# A minibinder on the strands and loops of ribonuclease H

Our target is ribonuclease H from Thermoanaerobacter sp.: MSNNIDVVEIYTDGACSGNPGPGGWAAVLLYKGTKKEISGFEENTTNNRMELKAVIEGLKALKRPCKVNLYSDSSYVINAFKEGWLEKWQKNNWLKSDKTPVENQDLWKELLEISKNHQVNWIKVKGHADNEYNNLCDRLATEQIKRNTRQNPKE

Our starting design is a 67-residue minibinder: MTEYERLKMALEQYLREIAMYMGQDREAIRRFRRLVRELNRAKTIRELRIVQRPIQFHAQSLVIDEN

Let's begin with the site. Target strands contribute V8, L29, Y31 and T34 to K36, with K32 and G33 in a connecting loop. Alongside, a helix ends at A61 and leads into a loop carrying L62, K63, R64 and C66. The binder meets this surface with helix 1, helix 3 and the loop that forms its tail.

The structures and binding effects here are calculated, and only experiments could confirm them. We compare each variant with the template, meaning the best design so far.

## The two helices and the tail

We start in binder helix 1 with Y14W, and predicted affinity is about the same. The tyrosine only grazes target K32, while tryptophan rests against it. Binder E17, however, now lies near the like-charged target D6, which may offset the added contact. We keep Y14.

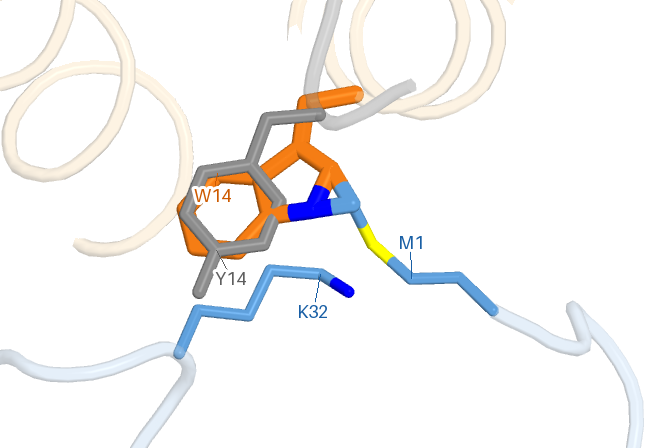
Y14W near target M1 and K32, with the old side chain gray, the new one orange and target residues blue. In every panel, a dashed line is a polar contact in that particular model; the text goes by what most predictions agree on, which may be fewer bonds.

Over in the tail, I64D makes predicted affinity far lower. Isoleucine lies against target L29 and K36, and with aspartate the binder cannot be reliably placed. Leucine and the hydrocarbon stem of lysine suit a nonpolar partner, so burying a charge here is probably costly.

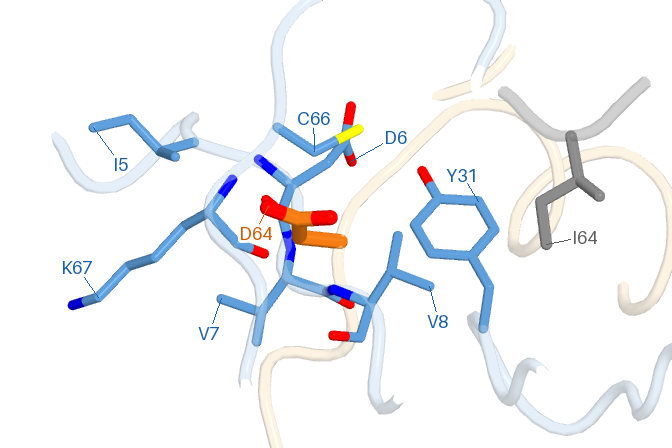
I64D laid onto the template's pose, with target residues including D6, V8, Y31 and C66.

In helix 3, Q56H gives lower predicted affinity. Glutamine only brushes target K32, G33 and T34, yet histidine leaves the binding arrangement uncertain. Such light contacts do not explain the loss, though a rigid ring may fit this loop less easily than a flexible amide.

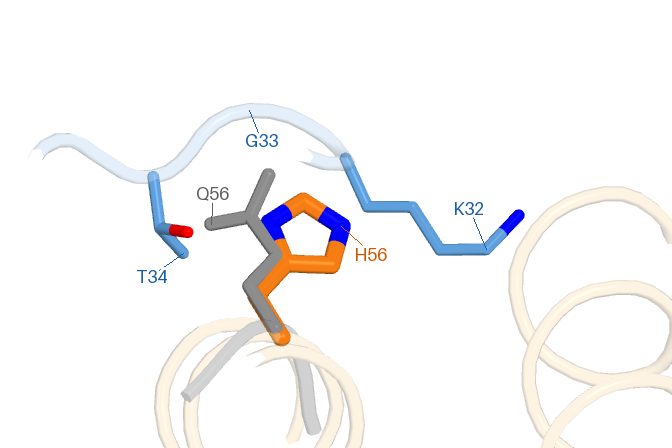
Q56H beside target K32, G33 and T34.

Back in the tail, predicted affinity is far lower with I64Q. The fit against target L29 and K36 gives way to a complex too uncertain to interpret. Glutamine is neutral, which suggests that polarity or shape can be a problem here even without a charge.

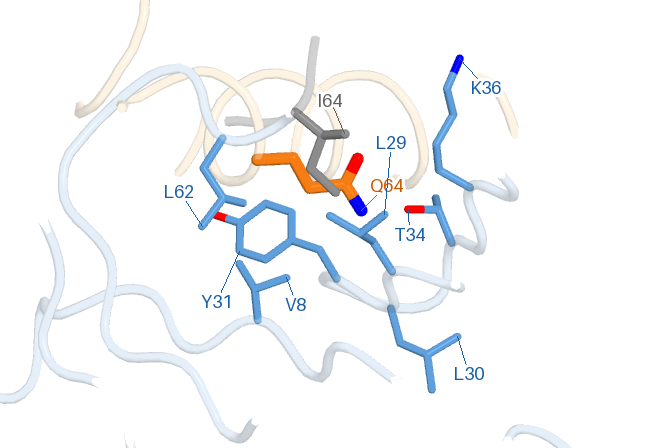
I64Q overlaid on the template's pose, with target residues including L29, Y31 and K36.

Near the end of binder helix 3, L62A also sends predicted affinity far lower. The leucine's backbone hydrogen-bonds to target R64. Alanine has the same backbone atoms, yet yields no dependable placement, so we might infer that the larger side chain holds this end of the helix in position.

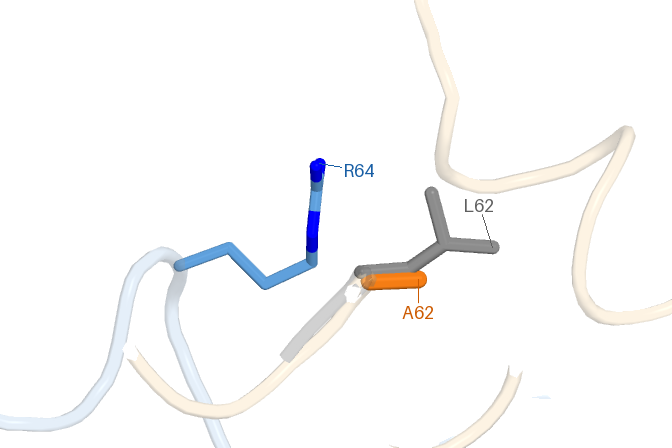
The binder change L62A beside target R64.

Next door, V63R has far lower predicted affinity. Valine sits against target Y31 and shares a backbone-to-backbone hydrogen bond with target K63. The arginine complex is unresolved, but a long, positive side chain is plausibly a poor match so near target K63 and R64.

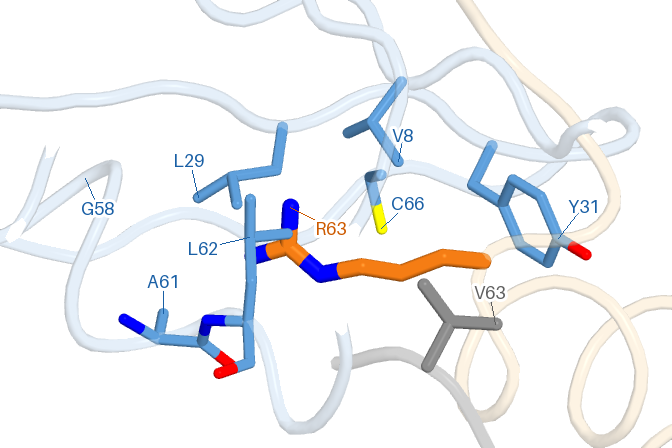
V63R laid onto the template's pose, with target residues including V8, Y31 and L62.

Returning to helix 1, E17H leaves predicted affinity essentially unchanged. Glutamate forms a salt bridge with target K32. Histidine loses that bridge but still touches K32, adding contact with target N4 and a hydrogen bond to target D6. The trade appears even, and E17 stays.

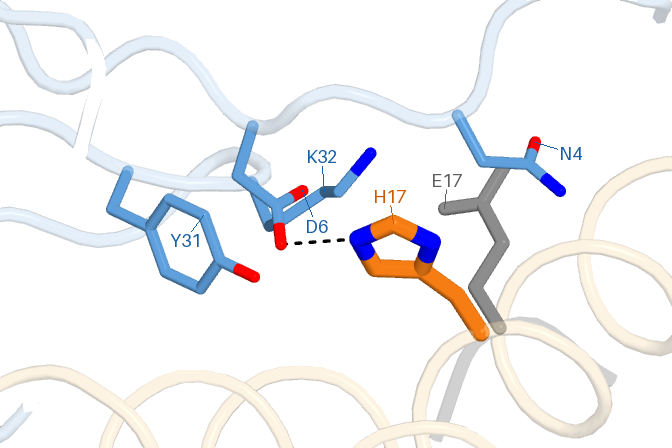
E17H among target N4, D6, Y31 and K32.

Now take I64V, for which predicted affinity is lower. Valine keeps isoleucine's branching but has one carbon fewer to offer target L29 and K36. Shorter reach is a reasonable guess, although this variant's position is too doubtful to show it. Our template is still the starting design.

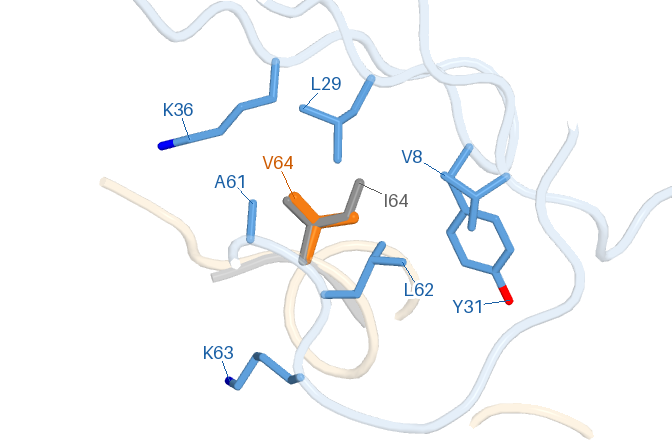
I64V with target residues including V8, L29, Y31 and K36.

## Around target Y31 and K32

With Y14I in binder helix 1, predicted affinity is higher. Isoleucine skims target K32 just as tyrosine does, so the direct contact tells us little. Elsewhere, binder Q56 gains a hydrogen bond to the backbone of K32. Perhaps the smaller nonpolar side chain lets the helices settle better against this loop. This variant becomes the template.

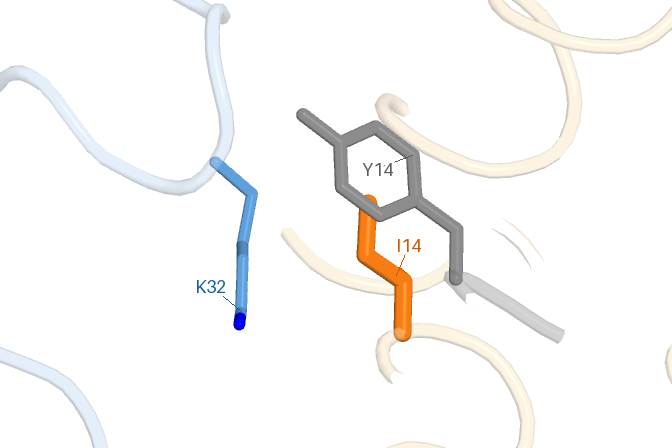
Y14I next to target K32.

At the same position, I14D lowers predicted affinity. That is despite a salt bridge to target K32 replacing a glancing contact. A charged group must shed some water to pair up, and the bridge may not repay that cost. Aspartate is also a poor helix former. We keep I14.

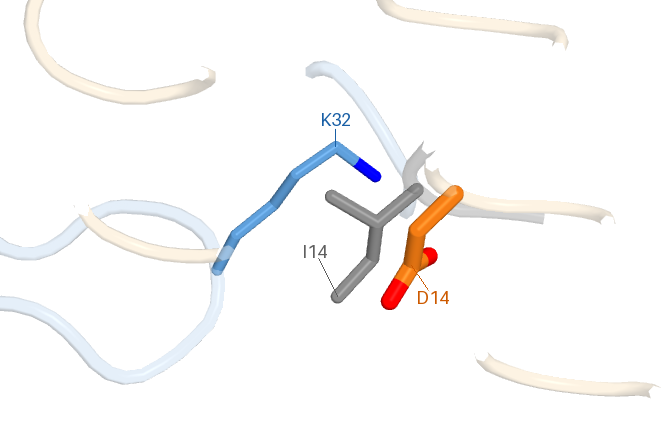
I14D next to target K32.

In helix 3, V63L brings no appreciable shift in predicted affinity. Leucine preserves the contact with target Y31 and the backbone bond to target K63, and also reaches target R64 and C66. Binder E17 gains a hydrogen bond to Y31 and a salt bridge to R64, while binder R53 bonds to the backbone of target G33. So a busier interface need not be a better one, and V63 remains.

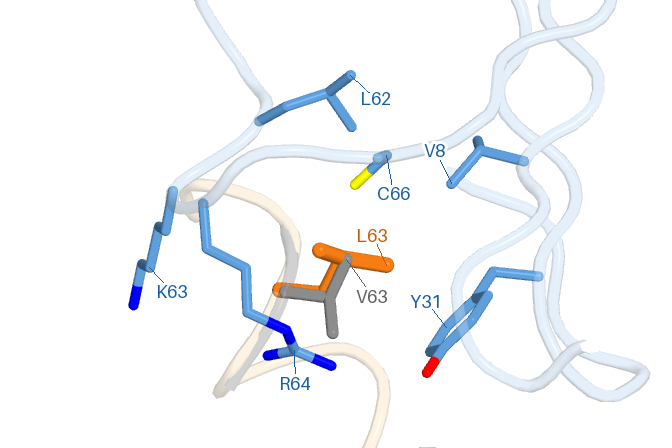
V63L with target residues including Y31, K63, R64 and C66.

## Along the target hairpin, from L29 to K36

In the binder's tail, E66T gives higher predicted affinity. Both residues hydrogen-bond to target K36 through their backbone, so the contacts leave the gain unexplained. Threonine's branched side chain often favors an extended backbone, which could help the tail hold its shape. We carry T66 forward alongside I14.

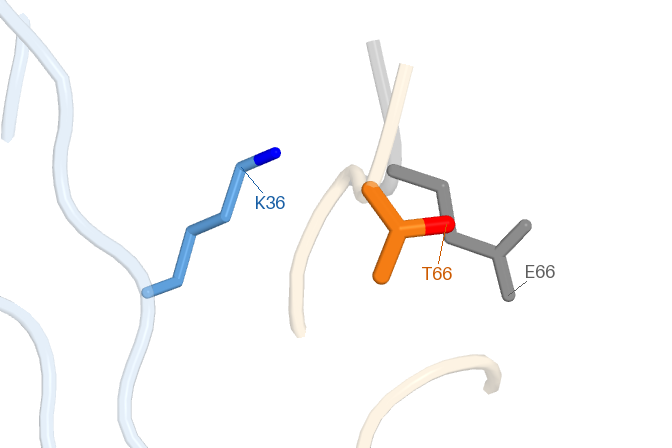
E66T beside target K36.

On this template, I64V makes predicted affinity far lower. This time we can see valine touching target L29 and K36, the same partners as isoleucine. Having the same neighbors does not guarantee the same fit, and the missing carbon may leave a gap.

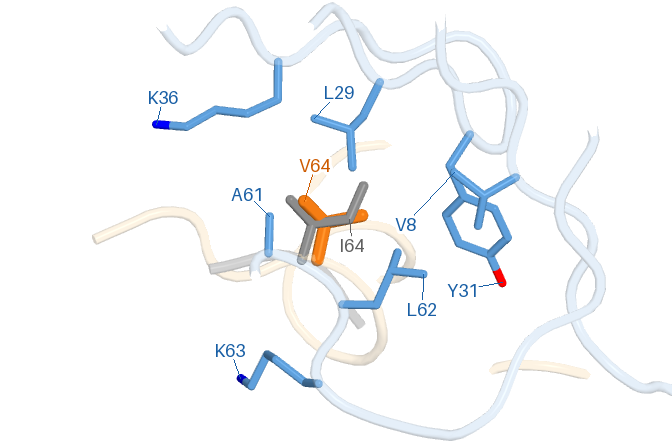
I64V with surrounding target residues, including L29, K36 and A61.

We also revisit Q56H, and predicted affinity is far lower. In this template glutamine hydrogen-bonds to the backbone of target K32, while histidine again gives no trustworthy arrangement. The drop is larger than before, possibly because there is now a bond to lose.

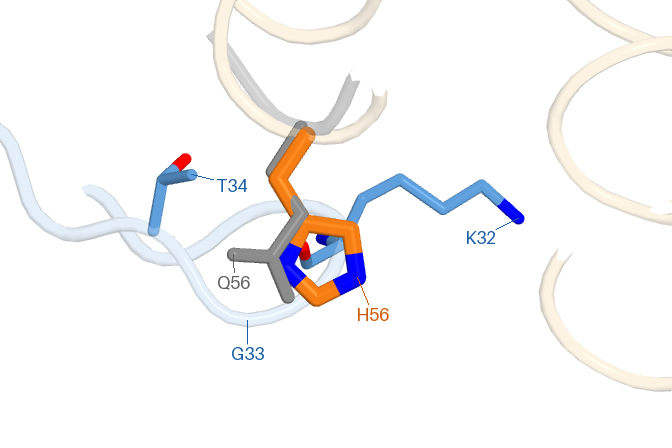
Q56H at the target segment K32, G33 and T34.

What about I64L? Predicted affinity is lower. Leucine still meets target L29 and K36, and the backbone of binder D65 even gains a hydrogen bond to K36. Since leucine and isoleucine are the same size but branch at different points, shape probably matters here. I64 stays.

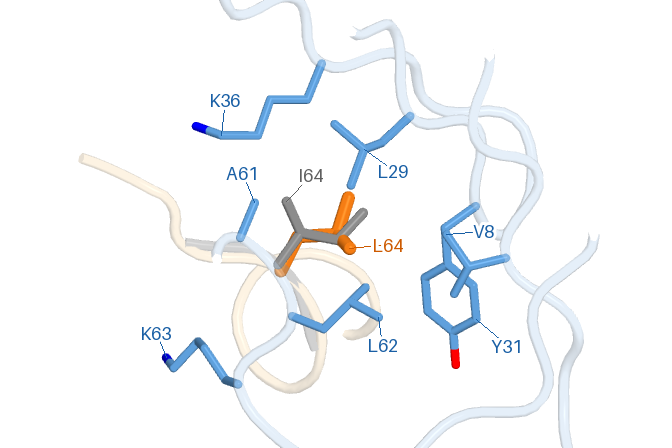
I64L among target residues including V8, L29 and K36.

## Helix 1 against target R64

With Y21Q, predicted affinity holds roughly steady. Like tyrosine, glutamine leans on target R64 and hydrogen-bonds to it through the binder backbone. It also adds a hydrogen bond to target D6. The aromatic ring therefore seems replaceable, but the template stays as it is.

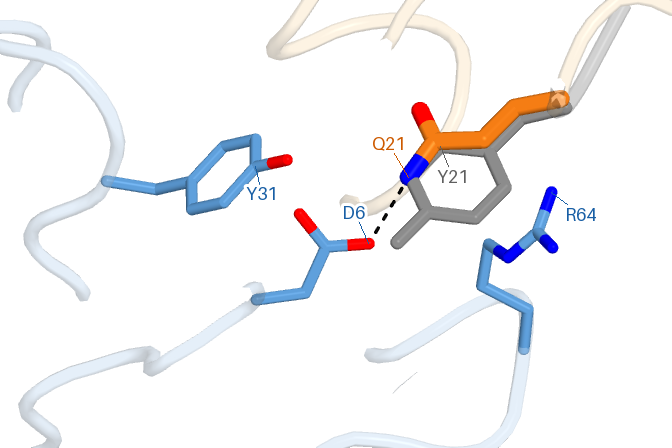
Y21Q near target D6, Y31 and R64.

With Y21L, predicted affinity is higher. Leucine retains both the contact and the backbone bond with target R64, so no new partner accounts for the gain. A compact nonpolar side chain may suit arginine's hydrocarbon stem better than tyrosine or glutamine does, and leucine sits comfortably in helices. We keep this change.

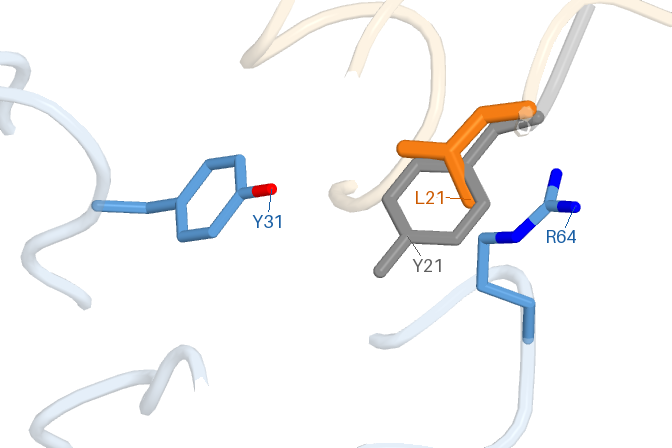
Y21L near target Y31 and R64.

## The interface as a whole

The best design combines Y14I, Y21L and E66T. Its complex is confidently modelled, and its predicted affinity is far higher than that of the starting design.

Here is its sequence: MTEYERLKMALEQILREIAMLMGQDREAIRRFRRLVRELNRAKTIRELRIVQRPIQFHAQSLVIDTN

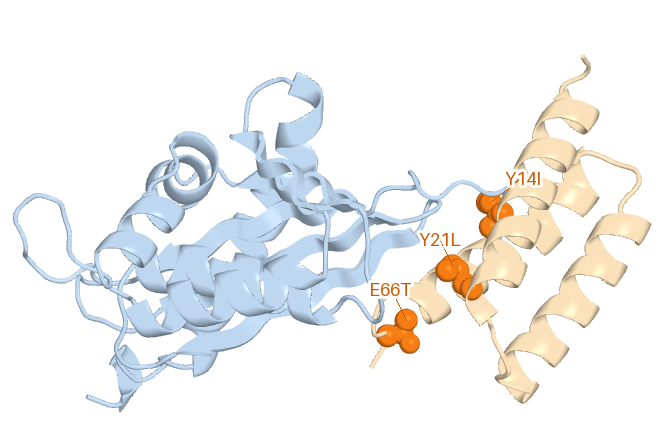
The final complex, with the target pale blue, the binder pale orange and the side chains changed by Y14I, Y21L and E66T as orange spheres.

So what does this target want? The predictions favor a closely fitted nonpolar stretch where binder helix 3 becomes the tail: leucine at 62, valine or leucine at 63 against target Y31, and specifically isoleucine at 64 against target L29 and K36. Hydrogen bonds from the binder backbone surround this stretch, and threonine is preferred to glutamate at 66. Along helix 3, glutamine at 56 reaches the backbone of target K32. Binder F57 and Q60 meet target T34, though no variant tests them.

On helix 1, the predictions favor medium-sized aliphatic side chains, isoleucine at 14 and leucine at 21, and accept glutamate or histidine at 17. They disfavor aspartate at binder position 14, histidine at 56, alanine at 62, arginine at 63, and a polar, shorter or differently branched residue at 64. On this surface, side-chain fit appears to be a better guide to predicted affinity than an extra salt bridge.